Engineer: The site presents acidic and basic side chains right beside exposed hydrophobic ones. How does an antibody cover the greasy parts without stranding a charge?

Analyst: That is the problem posed by this type II toxin-antitoxin RelE family toxin from Nocardiaceae. The structures and binding effects here, however plausible, are computed rather than measured.

Engineer: The target sequence is: MTPNRYSVTFTSSAKRDLKKIAKHDRKLATDLLDFAENLGGNPRPHGCTKLTDREGYRVRFGDFRILYLVLDKEVEVHVFRVGDRKEVY

The starting Fv, numbered sequentially along each chain, is: VH: QVQLVESGGNVVQPGRSLRLSCTASGFTFGYYRMHWVRQAPDKGLEWVAIITGYRSNTFYADSVKGRFTISRDNSKDTLYLQMNSLRAEDTAVYYCAKEGYYYSPDYGRDVWGQGTTVTVSS VL: DIQMTQSPSTLSASVGDRVTITCRASQSVIKHLAWYQQKPGKAPKLLIYKASSLESGVPSRFSGSGSGTEFTLTISGLQPDDFATYYCQQDNNGYTFGQGTKVEIK

Structure prediction before any mutation:
């Protein structure tokens, strides 16, 4: 059994990132949102990587990256950045 | 191997209900958006419904909205389609289909079941 | 919503021919378009996604191109296994299929 255990929230910055993407490709923004929400079911999927210069993780979705925190005690995932890999440095 | 198997197709009268099942294997079911697609005899493909992964948001074609309900049980790796108020025009082979790659957008519907037949006639 | 129109509805071709099938959208779908092959009594099989990306295991004689409202599927050097019906599907807004193109042996 794999219940949906973590709540997923988005910071103001991540919401703004998704809005920018949606202006040009609403389907892509929806797909990114759906993928990010699935982190609630598995906050550390095979494709995730720990960030080197700060707390958190990144995960790949096509040419995009989703940056997030996993708060295991609070059972929360906080998405704080969504962007093309060349712009998320 | 990734596999989808539909069941529950039957011959029913108009106005009746039927529930279809689609059992998945070989992948982490809860990750993937799942679809129902139907094909009437000697006709083309018609998309019916989608359900997203763990959040289980649902969307429907106008032709079935209000009558059909897509659902999933991720603990059983099973997708469902509840079909109420069936009409003759709902007669079709019903396929379940998996969204493509979890880590990339727009990978199409890469795996399909072999279909289950629903016939609605008086 | 978004309507998809394929042309031709049916075409006759010989083994070795170059075959082109067109799919036109009523409004832009960007590159959110897939192509499927279906043989009688069988489930559809994905060939192309994102307009031009070849699905794993699909022969390189299949190619897709286009963006916006006009898309093509090309089969270079038609083989006996390629006689089938082909569908486009947009997934930009909804998941609408074209009506299909049947490729028959001449």
């Amino acid at each position: 059994m794999t219940p949906n255990r973590y709540s997923v929230t988005f910071t103001s910055s991540a919401k703004r990132d998704l809005k920018k993407i949606a202006k040009h490709d609403r389907k892509l923004a929806t797909d990114l949102l759906d993928f990010a929400e699935n982190l609630g079911g598995n906050p550390r999927p095979h494709g995730c990587t720990k960030l080197t210069d700060r707390e958190g993780y990144r995960v790949r979705f096509g040419d995009f990256r989703i940056l997030y925190l996993v708060l295991d005690k609070e059972v929360e995932v906080h998405v704080f950045r969504v962007g093309d890999r060349k712009e998320v440095y | 191997q990734v596999q989808l198997v539909e069941s529950g197709g039957n011959v029913v009268q108009p106005g009746r209900s039927l529930r279809l099942s689609c059992t998945a294997s070989g992948f982490t079911f809860g990750y993937y958006r799942m679809h129902w697609v139907r094909q009437a005899p000697d006709k083309g493909l018609e998309w019916v419904a989608i359900i997203t992964g763990y959040r289980s948001n649902t969307f429907y074609a106008d032709s079935v909205k209000g009558r059909f309900t897509i659902s999933r049980d991720n603990s059983k790796d099973t997708l469902y389609l509840q079909m109420n108020s069936l009409r003759a025009e709902d007669t079709a082979v019903y396929y379940c289909a998996k969204e493509g790659y979890y880590y990339s957008p727009d990978y199409g519907r890469d795996v399909w079941g072999q279909g289950t037949t629903v016939t609605v006639s008086s | 919503d978004i309507q998809m129109t394929q042309s031709p509805s049916t075409l006759s071709a010989s083994v070795g021919d170059r075959v082109t099938i067109t799919c036109r959208a009523s409004q832009s779908v960007i590159k959110h378009l897939a192509w499927y092959q279906q043989k009688p009594g069988k489930a559809p099989k994905l060939l192309i996604y994102k307009a031009s990306s070849l699905e794993s295991g699909v022969p390189s004689r299949f190619s897709g191109s286009g963006s916006g409202t006009e898309f093509t599927l090309t089969i270079s050097g038609l083989q006996p296994d390629d006689f089938a019906t082909y569908y486009c599907q947009q997934d930009n807004n909804g998941y609408t299929f074209g009506q299909g193109t049947k490729v028959e042996i001449k």

The opening round is light I30L, in CDR-L1, where Ile30 rests against target Asp25. Evaluate its effect on affinity.

Analyst: Predicted affinity increases, so Leu30 enters the baseline. It touches the same Asp25, while heavy Tyr103 loses target Pro45 and heavy Asp106 loses its salt bridge to target Lys27. These contacts don't explain the gain.

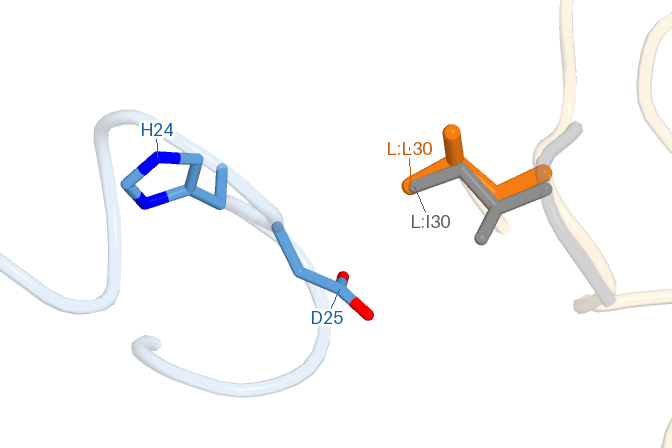
Light I30L near target His24 and Asp25, with the old side chain gray, the new one orange and target residues blue. These views use one predicted model apiece and draw its polar contacts as dashes; a bond that most other predictions lack is treated as absent in the text.

Engineer: Heavy Tyr102 in CDR-H3 lies against target Phe35 and Asn38, and light Asp91 in CDR-L3 against target Lys27. How would heavy Y102I + light D91Y change engagement?

Analyst: It weakens predicted engagement sharply, leaving no reliable placement for the antibody. Losing an aromatic ring or losing an acid beside a lysine could each be responsible.

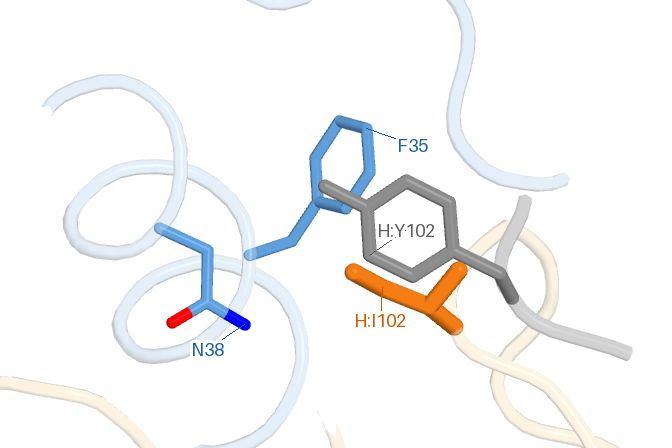
Heavy Y102I with target Phe35 and Asn38.

Engineer: Heavy Tyr54 in CDR-H2 covers target Asn38 and Gly41, with a backbone hydrogen bond to Asn38. Heavy Asp106 sits near target Asp31, a like charge. Does heavy Y54L + D106Y lose affinity?

Analyst: Yes, much of the predicted affinity is lost, and the binding mode becomes uncertain. Any relief of repulsion may be outweighed by new bulk in CDR-H3 or the missing ring at 54.

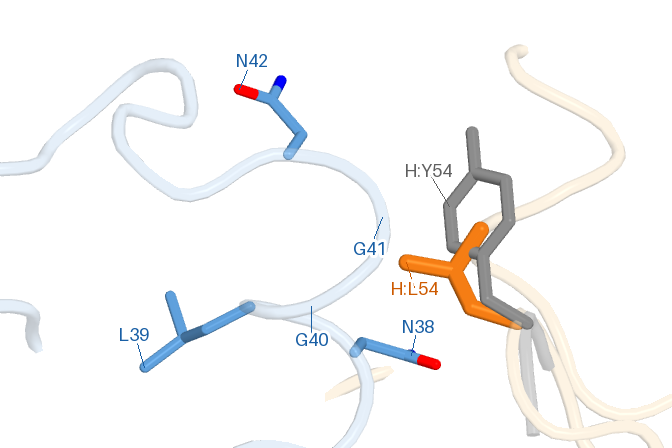
Heavy Y54L overlaid on the baseline pose, near target Asn38, Gly41 and Asn42.

Engineer: Heavy Tyr103 contacts target Phe35 and hydrogen-bonds to the backbone at target His46 and Gly62. Light Asn92 only grazes target Asp25 and Lys27. Would heavy Y103E + light N92D be a gain or a loss?

Analyst: A large predicted loss. Glu103 keeps Phe35 and Gly62 but drops the His46 bond. Asp92 forms a salt bridge with target Arg26, yet also approaches Asp25. Both acids plausibly pay a price, one beside a hydrophobic ring and the other beside a like charge.

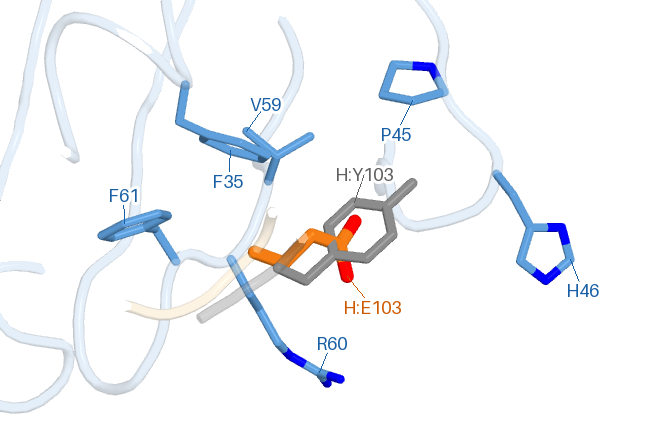
Heavy Y103E with target Phe35, Pro45, His46 and Phe61.

Engineer: Take that same Tyr103, plus light Leu30 against target Asp25. How would you describe the impact of heavy Y103T + light L30E?

Analyst: Strongly negative, most likely, and no dependable complex emerges. Threonine has little of tyrosine's reach, and glutamate could repel Asp25, but the two effects can't be separated.

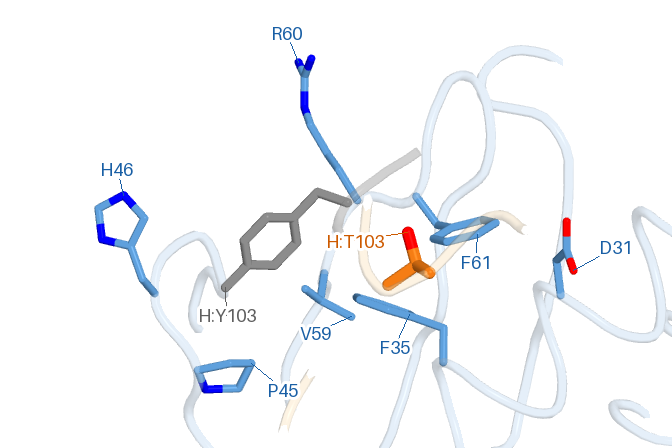
Heavy Y103T overlaid on the baseline pose, near target Phe35, His46 and Phe61.

Engineer: Heavy Arg33 in CDR-H1 makes salt bridges with target Asp31 and Asp34, though it is near target Lys27, which light Asp91 touches. Would heavy R33Y + light D91L hurt binding?

Analyst: Yes, it's predicted to hurt badly, with no trustworthy pose. Both mutations remove a charge that complements the target, which may be the cause.

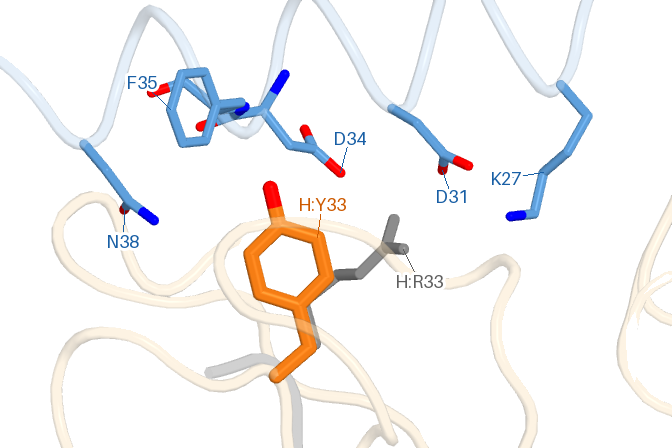
Heavy R33Y overlaid on the baseline pose, near target Lys27, Asp31 and Asp34.

Engineer: Heavy Arg55 forms a salt bridge with target Glu37. Light His32 hydrogen-bonds to target Asp25 and touches Lys27. Evaluate heavy R55Y + light H32W.

Analyst: Predicted affinity decreases steeply, and the docking is unresolved. Tyrosine cannot supply the positive charge, and tryptophan may be too large for the histidine's place.

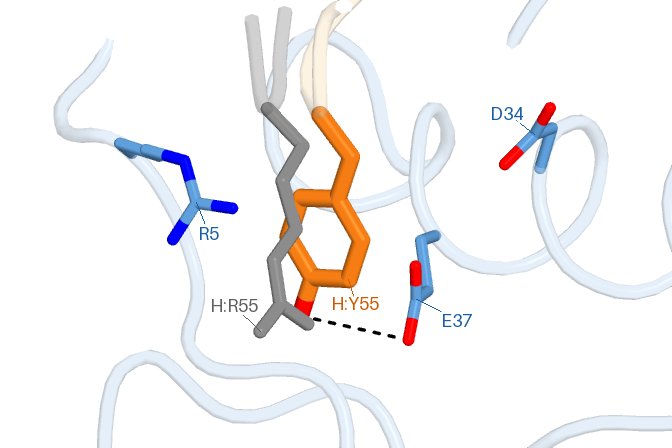
Heavy R55Y with target Arg5, Asp34 and Glu37.

Engineer: How would heavy Y103H alone change engagement, given the tyrosine's contacts with target Phe35, His46 and Gly62?

Analyst: It weakens modelled engagement. Histidine keeps Phe35 and Gly62 but bonds to the backbone of target Arg60 instead of His46, and heavy Tyr102 loses target Asn38. Tyrosine's length and hydroxyl seem useful in this pose, consistent with the glutamate and threonine variants.

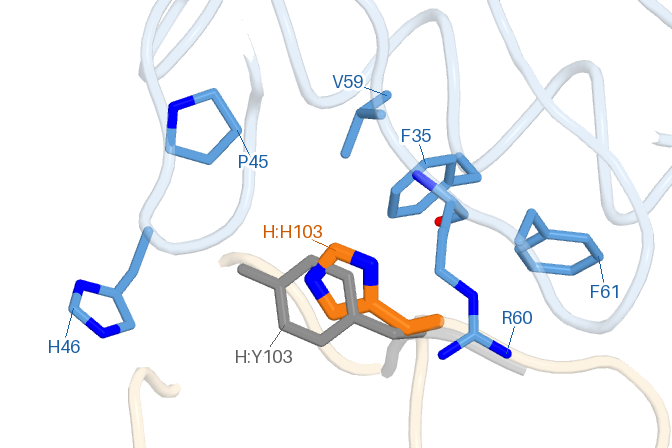
Heavy Y103H with target Phe35, His46 and Arg60.

Engineer: Light Leu30 still leans on target Asp25. Does light L30F lose affinity?

Analyst: Yes, the predicted loss is large, and the antibody has no convincing position. Since leucine also outdoes isoleucine, I infer that shape matters here and a rigid ring fits poorly.

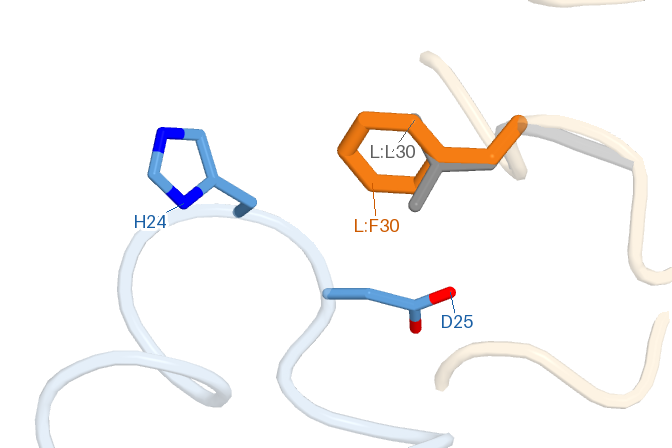
Light L30F overlaid on the baseline pose, near target His24 and Asp25.

Engineer: Heavy Asp106 remains close to the like charge of target Asp31. Would heavy D106P be a gain or a loss?

Analyst: Neither one, as predicted, so Asp106 stays. Proline removes the repulsion and touches Asp31, but neighboring heavy Pro105 loses target Leu28 and Asp31. The effects may cancel.

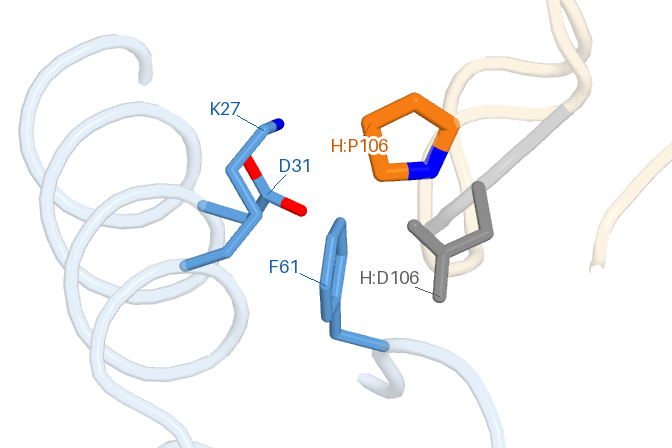
Heavy D106P with target Lys27, Asp31 and Phe61.

Engineer: Heavy Tyr31 in CDR-H1 hydrogen-bonds to target Asn42 and has a backbone bond with Asn38. Heavy Asn57 in CDR-H2 has no steady contact. How would you describe the impact of heavy Y31W + N57R?

Analyst: Positive, most likely, and both join the baseline. Trp31 keeps the backbone bond and spreads over target Phe35, Asn38 and Pro45, while Arg57 bridges to target Asp34 and Glu37. The pose shifts: heavy Glu99 pairs with target Lys27, heavy Arg55 loses its salt bridge, and heavy Tyr102 leaves Phe35 and Asn38. Broader hydrophobic cover and charge pairing could both contribute.

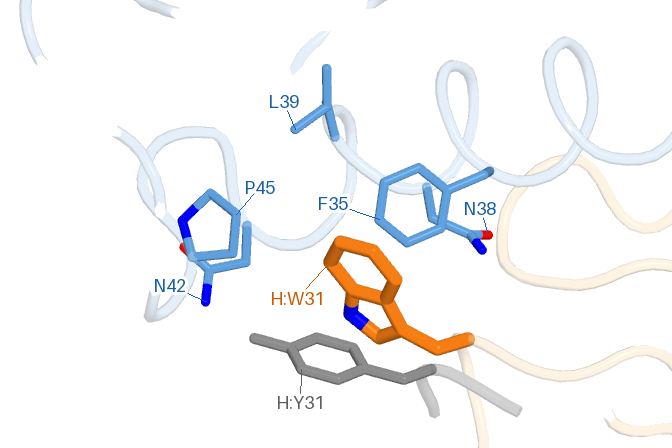
Heavy Y31W with target Phe35, Asn38, Asn42 and Pro45.

Engineer: Heavy Thr52 just brushes target Asp34, and heavy Ser104 sits against target Phe61. Would heavy T52N + S104M hurt?

Analyst: Yes, it's predicted to hurt. Neither new residue makes more than glancing contact, and the pose moves, taking heavy Trp31 off target Phe35 and Pro45. Perhaps methionine is too long for the serine's spot, though Asn52 may share the blame.

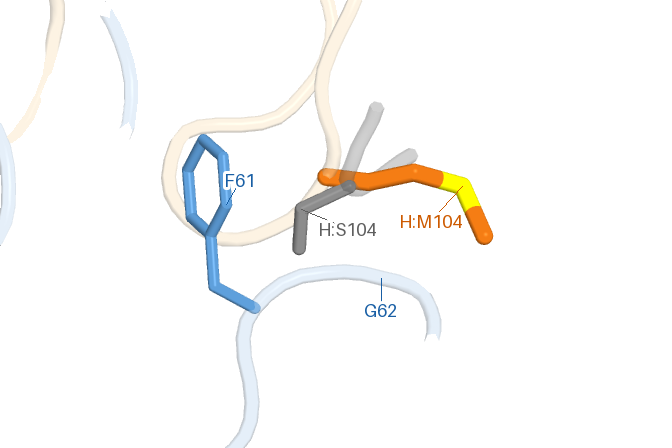
Heavy S104M with target Phe61 and Gly62.

Engineer: Heavy Tyr54 now has backbone bonds with target Arg5 and Asn38, and covers Asn38 and Gly41. Light Gly94 has no lasting contact. Evaluate heavy Y54I + light G94L.

Analyst: Predicted affinity decreases. Ile54 touches Arg5 and Asn38 but gives up Gly41 and the Arg5 bond. Leu94 finds no partner, and adjacent light Tyr95 loses its hydrogen bond to target Lys27, so replacing the flexible glycine may disturb CDR-L3.

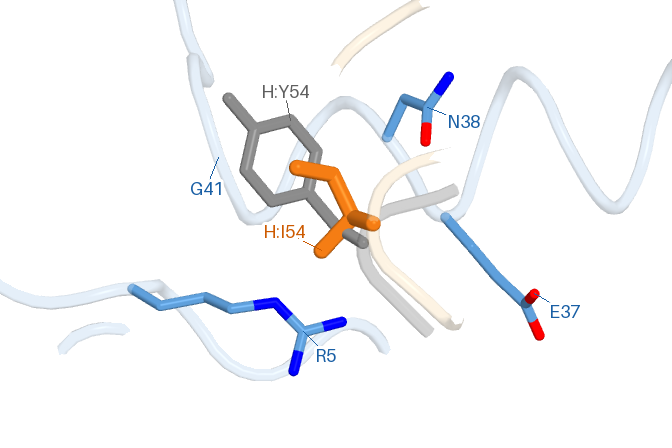
Heavy Y54I with target Arg5, Asn38 and Gly41.

Engineer: From those same Tyr54 contacts, how would heavy Y54Q change engagement?

Analyst: It leaves predicted engagement about unchanged, and Tyr54 stays. Glutamine hydrogen-bonds to target Arg5 and touches Asn38, while heavy Ser56 gains a bond to target Glu37. Polar contacts can apparently stand in for the ring.

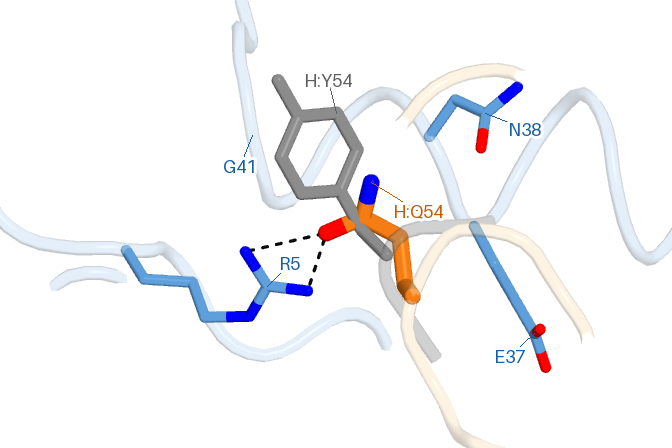
Heavy Y54Q with target Arg5, Glu37, Asn38 and Gly41.

Engineer: Heavy Arg33 still bridges target Asp31 and Asp34, with Lys27 nearby. Does heavy R33S lose affinity?

Analyst: Yes, predicted affinity falls a long way, and no credible pose remains. This single mutation suggests that pairing with the aspartates far outweighs any repulsion from Lys27, which also fits the tyrosine variant.

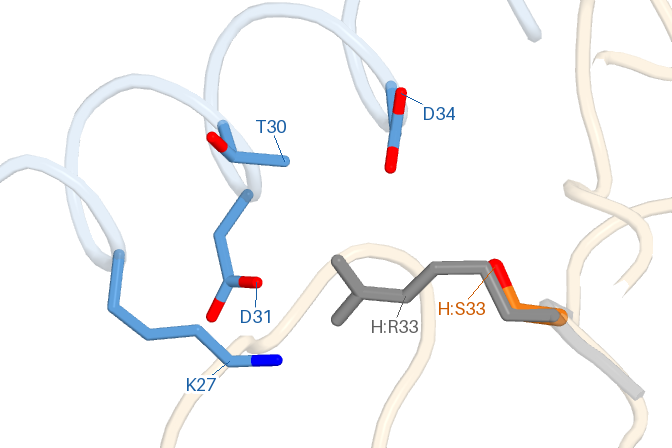
Heavy R33S overlaid on the baseline pose, near target Lys27, Asp31 and Asp34.

Engineer: Heavy Tyr32 has no steady contact. Heavy Tyr101 in CDR-H3 touches target Asp31 and Phe61 and hydrogen-bonds to Asn38. Would heavy Y32F + Y101W be a gain or a loss?

Analyst: A predicted gain, and both are carried forward. Trp101 gives up the hydrogen bond but spans Asp31, Asp34, Phe35 and Phe61, and heavy Tyr107 gains a bond to the target Arg60 backbone. The larger ring plausibly covers the phenylalanines better, though Phe32, still out of contact, could help indirectly.

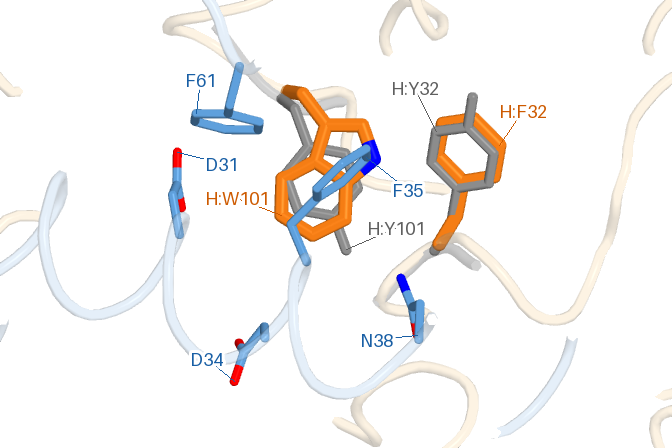
Heavy Y32F + Y101W with target Asp31, Asp34, Phe35 and Phe61.

Engineer: Heavy Trp31 covers target Phe35, Asn38 and Pro45, and heavy Trp101 spans those four residues. How would you describe the impact of heavy W31Y + W101Y?

Analyst: Negative, most likely. Tyr31 regains the bond to target Asn42 but leaves the hydrophobic patch, and Tyr101 holds no steady contact. The pose shifts, and heavy Glu99 loses target Lys27. With heavy Phe32 and Arg57 still present, this supports the tryptophans as a pair.

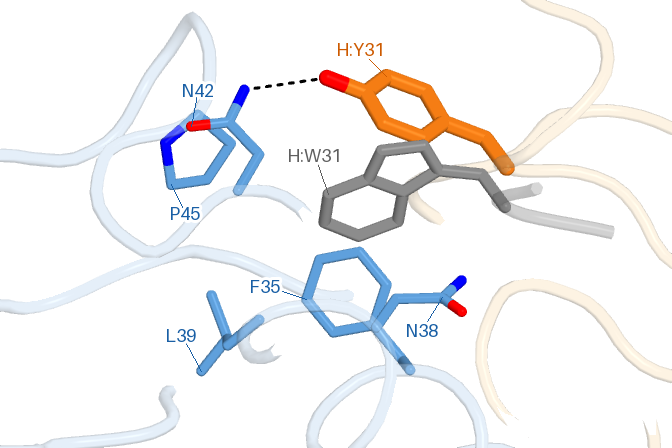
Heavy W31Y with target Phe35, Asn38, Asn42 and Pro45.

Engineer: Heavy Tyr107 in CDR-H3 touches target Phe35 and bonds to the Arg60 backbone. Would heavy Y107V hurt?

Analyst: No, likely no real effect, and Tyr107 stays. Valine makes no lasting contact, and heavy Tyr103 and Ser104 lose contacts too, so the structure doesn't explain the tolerance.

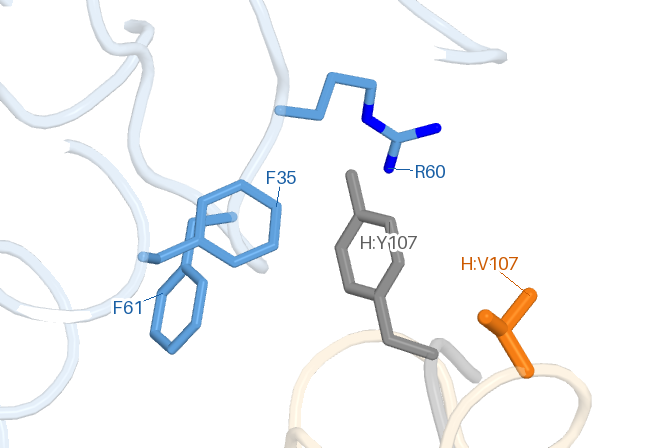
Heavy Y107V with target Phe35, Arg60 and Phe61.

Engineer: Which design comes out best overall?

Analyst: The one carrying light I30L and heavy Y31W + Y32F + N57R + Y101W. It has a confidently modelled interface and is predicted to bind far better than the start.

Its sequence is: VH: QVQLVESGGNVVQPGRSLRLSCTASGFTFGWFRMHWVRQAPDKGLEWVAIITGYRSRTFYADSVKGRFTISRDNSKDTLYLQMNSLRAEDTAVYYCAKEGWYYSPDYGRDVWGQGTTVTVSS VL: DIQMTQSPSTLSASVGDRVTITCRASQSVLKHLAWYQQKPGKAPKLLIYKASSLESGVPSRFSGSGSGTEFTLTISGLQPDDFATYYCQQDNNGYTFGQGTKVEIK

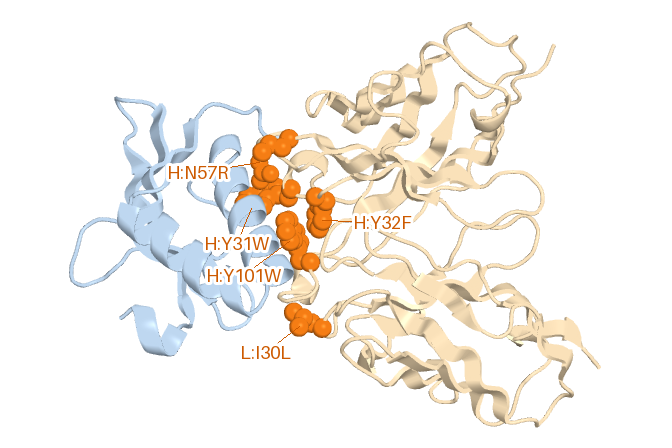
The final complex, with the target pale blue, the binder pale orange and side chains that differ from the start as orange spheres.

Engineer: So what does this target want from a binder?

Analyst: The predictions favor broad aromatic cover beside matched charges. Tryptophans at heavy 31 and 101 cover target Phe35, Pro45 and Phe61. Heavy Arg33, pairing with target Asp31 and Asp34, is the most clearly needed charge, and heavy Arg57 meets target Glu37. Heavy Glu99 and light Asp91 pair with target Lys27, while light Leu30 and His32 meet target Asp25.

They also favor tyrosine at heavy 103, although that evidence predates the pose shift. Heavy 54 accepts tyrosine or glutamine, heavy 106 tolerates proline, and heavy 107 tolerates valine.

Avoid removing heavy Arg33, shrinking both tryptophans or putting phenylalanine at light 30. On the weaker evidence of paired mutations, also avoid acids facing target Asp25, hydrophobic replacements for light Asp91 and extra bulk at heavy 104.